Researcher: The target is a nucleotidyltransferase domain-containing protein from Gammaproteobacteria, possibly just one domain of it: MKALAIFGSTARNEREFDSDIDMIGIYEGSIIKSVNHANVSLFLYPEKVLNEKMLSGDLFALHLVKESIPIFGEETLNKIYSRFKYKDSYREEMDTSLMLAFKILNLYEELTVFNEANKKLVWSLRTFIISVSAQDQTPVFSKKLIAGYLKLLSINSESILRLINMKSMKSKLPKCILNEFKSLFDELYVKFGSKHLLANESLINDIIDGIKGLDKVSDY

The starting binder is a nanobody: QVQLQESGGGLVQAGGSLRLSCAASGTIISIRPMGWYRQAPGKEREFVAAIYIGGSTKYADSVKGRFTISRDNAKNTVYLQMNSLKPEDTAVYYCAVVNGDVTDTSENEYWGQGTQVTVSS

Where is the site?

Modeller: It spans the target's helical residues M99, F102, N106, K182, S183, D186, Y189 and V190, and the loop from G193 to L197. Numbering runs sequentially along each chain, with no antibody scheme. Every structure and binding effect here is computed, so however believable, none is a measurement.

Researcher: What does I53S do, in the binder's CDR2?

Modeller: It is predicted to bind more weakly. A branched hydrocarbon gives way to a small polar side chain, but neither this design nor the starting one docks convincingly, so contacts cannot explain the difference. The start remains the baseline.

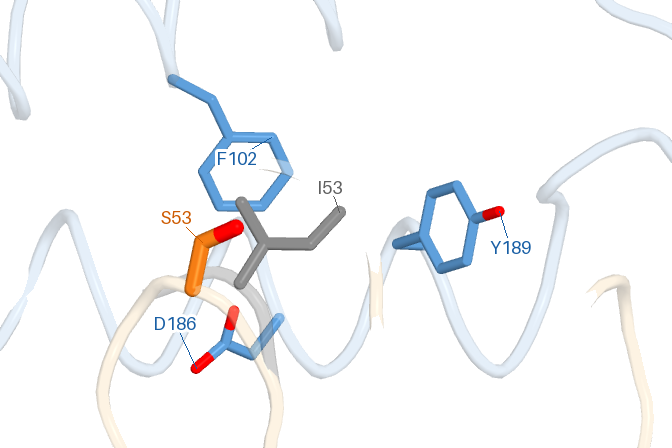
The I53S mutation near target F102, D186 and Y189, with the old side chain in gray, the new one in orange and target residues in blue. Each close-up shows one of several predicted models, with close polar atoms joined by dashes; the description keeps to bonds found in a majority of the models.

Researcher: And S56T, in the same loop?

Modeller: The predicted effect is positive, and this becomes the baseline. Where the placement was uncertain with serine, the binder's T56 now rests against target D186, hydrogen bonding to it through both backbone and side chain. Threonine keeps the hydroxyl that suits a carboxylate, and its extra methyl may add packing and help orient that hydroxyl.

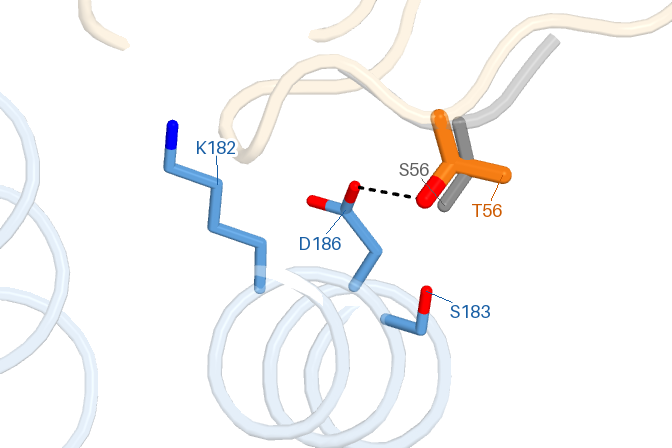
Binder mutation S56T beside target K182, S183 and D186.

Researcher: What about Y52K, also in CDR2?

Modeller: That design is predicted to bind far more weakly. The binder's Y52 lies against target D186 and V190, and with lysine there is no longer a reliable binding arrangement. A positive charge might seem a good match for aspartate, but a flexible chain probably cannot replace the tyrosine's broad, rigid surface. Y52 stays.

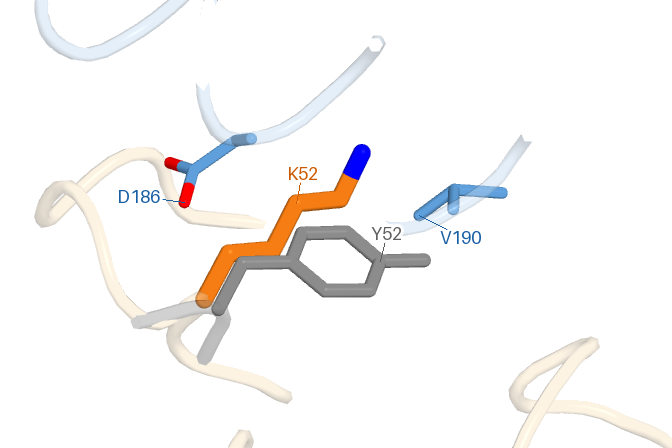
Binder mutation Y52K with target D186 and V190.

Researcher: In CDR3, how does E107D fare?

Modeller: Predicted binding is essentially unchanged. The binder's glutamate only grazes target K195, and the shorter aspartate does the same. Both are negative and neither engages the lysine closely, so there seems little to gain or lose. The baseline keeps E107.

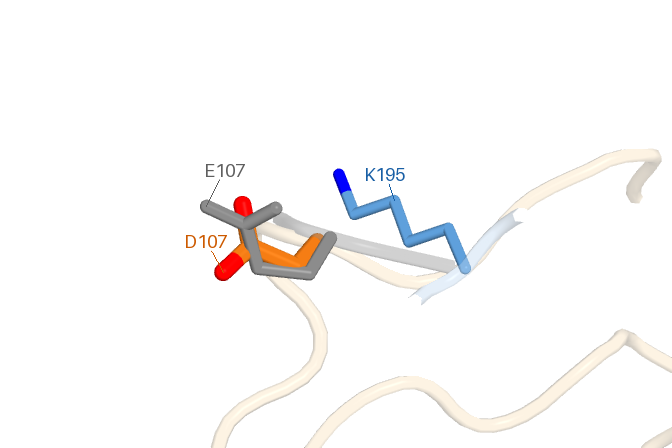
Binder mutation E107D near target K195.

Researcher: What happens with P33A, in CDR1?

Modeller: It is predicted to bind more tightly, and is carried forward with S56T. Alanine sits against target Y189 as proline did, and the gains appear elsewhere. The binder's Y52 now also touches Y189, its V98 backbone hydrogen bonds to that tyrosine, and its S30 backbone bonds to target N106. Removing proline's ring may give the loops freedom to settle around Y189.

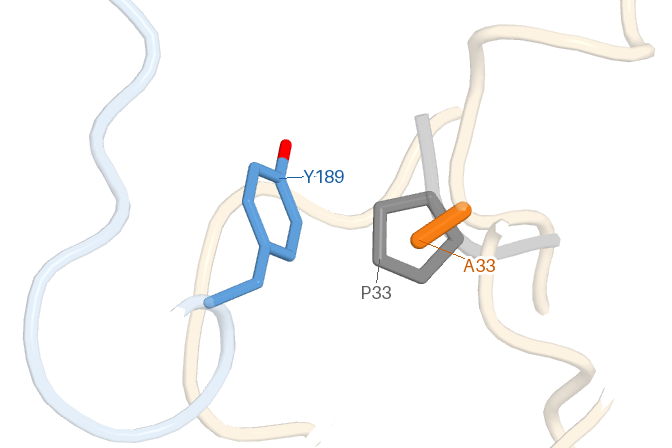
Binder mutation P33A beside target Y189.

Researcher: And Y52F, which removes only a hydroxyl?

Modeller: The predicted effect is strongly negative, so tyrosine is retained. Phenylalanine still meets target D186 and V190 but loses Y189. In CDR3, the binder's N99 gives up its hydrogen bond to Y189 and its contact with target S194, although binder R32 gains a bond to Y189. The Y52 hydroxyl has no modelled hydrogen bond to the target, so its role is unclear. It may help position the ring and the neighbouring loops.

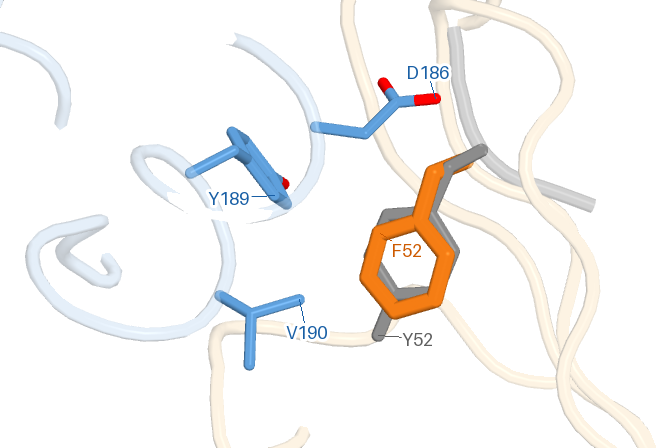
Binder mutation Y52F with target D186, Y189 and V190.

Researcher: What does G54D do in CDR2?

Modeller: Binding is predicted to be much weaker, and the baseline stands. The binder's G54 hydrogen bonds through its backbone to target D186, whereas the aspartate version finds no convincing placement. A backbone this close to the target probably leaves little room for a side chain, and a negative charge beside D186 could make matters worse.

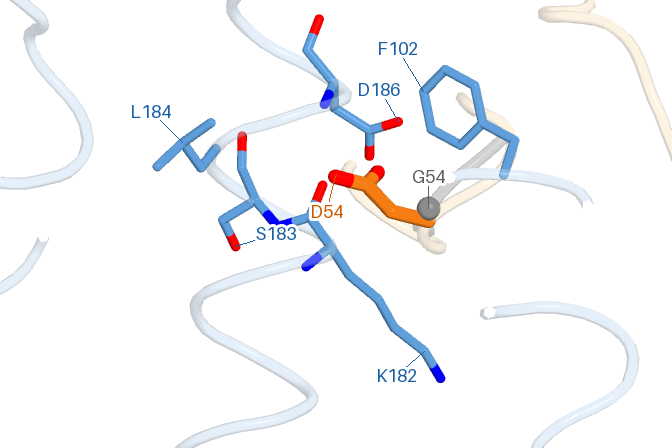
Binder mutation G54D laid onto the earlier design's pose, among target F102, K182, S183, L184 and D186.

Researcher: How about I53L?

Modeller: This design is predicted to bind more tightly and becomes the baseline. The binder's isoleucine contacts target F102 and bonds through its backbone to D186. Leucine keeps both and also reaches Y189. It branches farther from the backbone, which may fit the space between the two aromatic rings better. Elsewhere, binder N99 gains a backbone-to-backbone hydrogen bond with target S194, while the bonds from binder S30 to N106 and binder N99 to Y189 disappear.

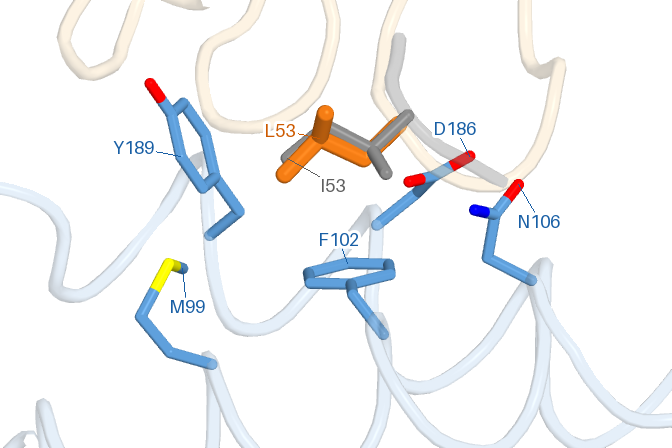
Binder mutation I53L among target M99, F102, N106, D186 and Y189.

Researcher: What comes of I31W, in CDR1?

Modeller: The prediction hardly moves. The binder's isoleucine just brushes target M99, while tryptophan lies against M99, K103 and I204. The contacts do not explain why that extra surface brings no benefit, though the cost of accommodating a bulky ring might offset it. I31 stays.

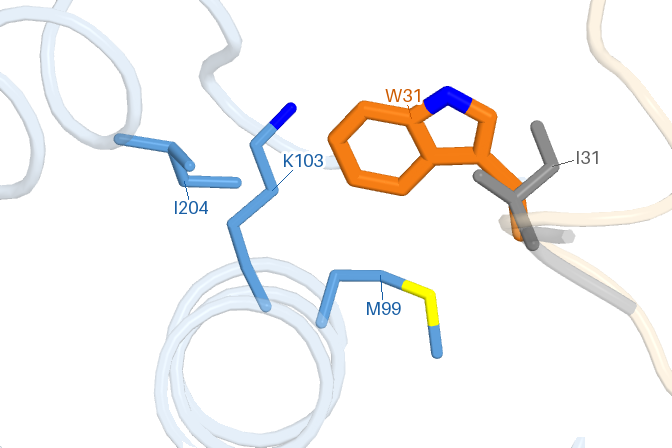
Binder mutation I31W with target M99, K103 and I204.

Researcher: And T56I?

Modeller: It is predicted to bind far more weakly, so T56 is kept. Isoleucine preserves the packing and backbone bond to target D186, but has no hydroxyl for the side-chain bond. The backbone link between binder N99 and target S194 also goes. Both side chains branch at the same carbon, which suggests that shape alone is not enough beside this carboxylate.

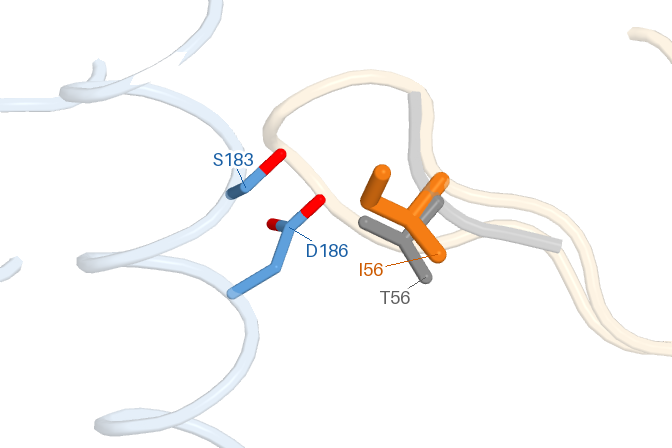
Binder mutation T56I beside target S183 and D186.

Researcher: What about methionine at 52, Y52M?

Modeller: The predicted effect is heavily negative, and the baseline is unchanged. The binder's tyrosine spans target D186, Y189 and V190, while methionine leaves the docking uncertain. Taken with lysine and phenylalanine, this suggests that the position needs the whole tyrosine, ring and hydroxyl together.

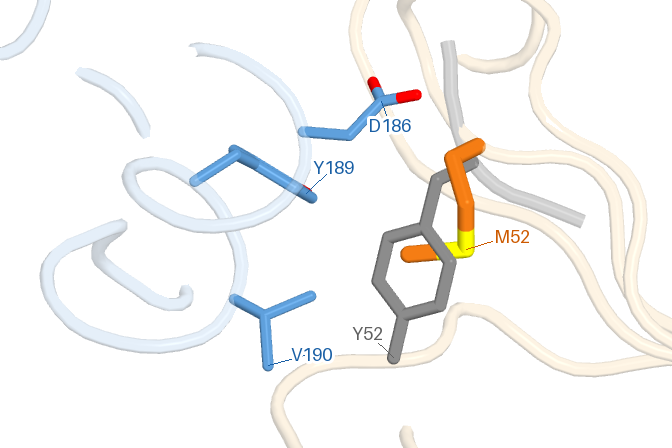
Binder mutation Y52M with target D186, Y189 and V190.

Researcher: How does G54L fare?

Modeller: Much weaker binding is predicted, so glycine stays. The binder's G54 offers its backbone to target D186, and with leucine no trustworthy arrangement emerges. Leucine is uncharged, so repulsion cannot account for both this result and G54D. More likely, either side chain crowds the target or disturbs a turn that relies on glycine's flexibility.

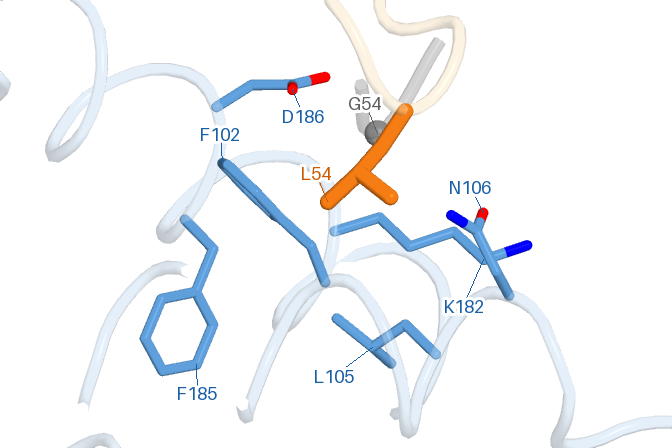
Binder mutation G54L among target F102, L105, N106, K182, F185 and D186.

Researcher: What does R32D do, in CDR1?

Modeller: That design is predicted to bind far more weakly and is set aside. The binder's arginine only skims target Y189, S194 and K195, yet with aspartate the complex loses its well-defined placement. Such light contacts do not explain so large an effect. Arginine's reach or charge may help organize the binder's loops, which carry several acidic residues in CDR3.

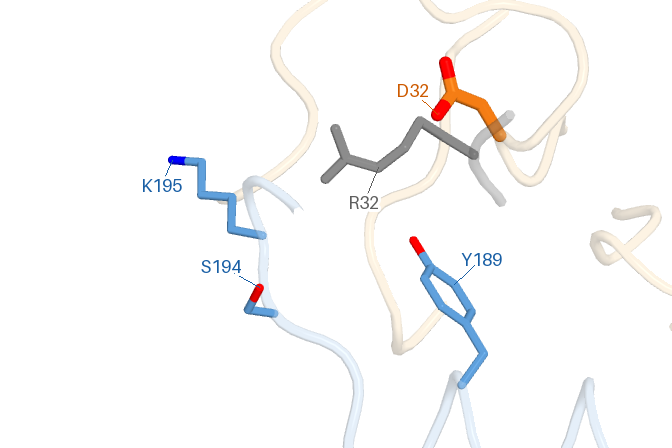
Binder mutation R32D near target Y189, S194 and K195.

Researcher: And E109D, in CDR3?

Modeller: The predicted effect is positive, so it joins the baseline. Both acidic side chains rest against target K195. What changes is the binder's R32, which now hydrogen bonds to the backbone of target S194 and K195. The shorter aspartate may leave room for that arginine, or steer it toward the loop, where backbone carbonyls are natural partners for it.

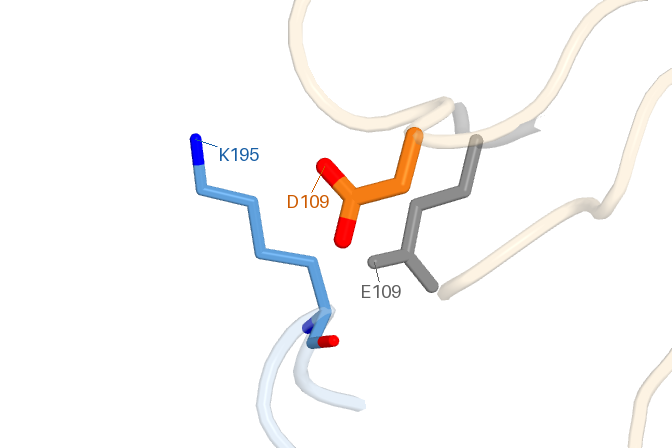
Binder mutation E109D beside target K195.

Researcher: What happens with T56A?

Modeller: It is predicted to bind much more weakly, and threonine remains. Like isoleucine, alanine keeps the packing and backbone bond to target D186 but loses the side-chain bond, and binder N99 again loses its backbone link to target S194. A new hydrogen bond from binder R32 to Y189 and a salt bridge from binder D109 to K195 do not compensate. The hydroxyl seems important, and the earlier comparison with serine suggests that the methyl helps too.

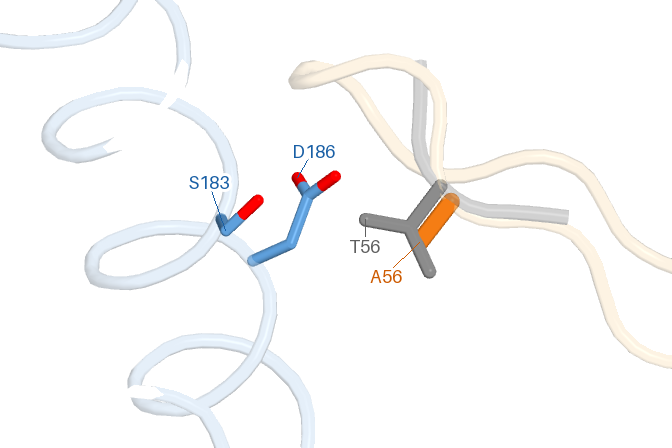
Binder mutation T56A beside target S183 and D186.

Researcher: What does E107D do now that D109 is present?

Modeller: Again there is no appreciable predicted change. Either acid at binder position 107 makes only glancing contact with target K195, so the position appears peripheral in this setting too. E107 is kept.

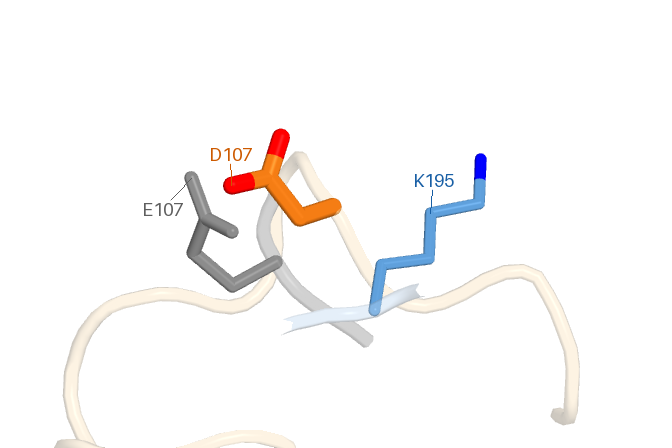
Binder mutation E107D near target K195.

Researcher: Which design is best overall?

Modeller: The one carrying P33A+I53L+S56T+E109D. It has a confidently modelled interface and is predicted to bind far more tightly than the start: QVQLQESGGGLVQAGGSLRLSCAASGTIISIRAMGWYRQAPGKEREFVAAIYLGGTTKYADSVKGRFTISRDNAKNTVYLQMNSLKPEDTAVYYCAVVNGDVTDTSENDYWGQGTQVTVSS

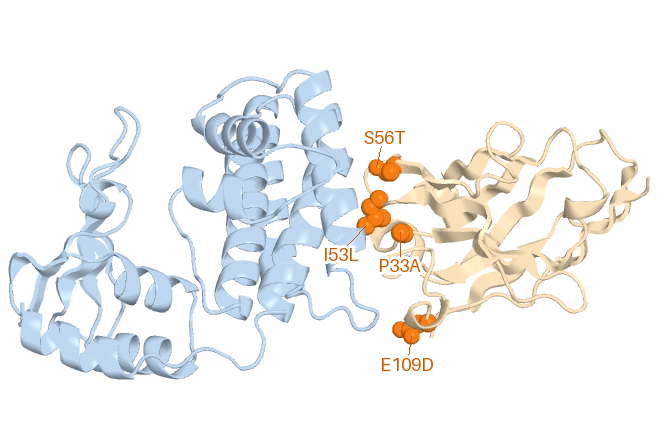
The whole final complex, with the target in pale blue, the binder in pale orange and the side chains that differ from the start as orange spheres.

Researcher: So what does this target want from a binder?

Modeller: The predictions favor a CDR2 wrapped around target D186, with the backbones of binder L53, G54, G55 and T56 all hydrogen bonding to it. That arrangement prefers glycine at 54 and threonine, with both hydroxyl and methyl, at 56. Tyrosine at 52 covers target D186, Y189 and V190, and leucine at 53 fits against F102 and Y189.

Target Y189 is the other hub. It favors a small alanine at binder position 33, and in the final model it hydrogen bonds to the backbones of binder A33 and V98. Along the target's loop, the binder's long, positive R32 bonds to the S194 and K195 backbone and touches L197, its N99 pairs backbones with S194, and its short, acidic D109 rests on K195.

The predictions argue against replacing the binder's Y52, even with phenylalanine, adding a side chain at 54, putting a purely nonpolar residue at 56, or reversing the charge at 32. Extra bulk at 31 and a shorter acid at 107 bring no predicted gain.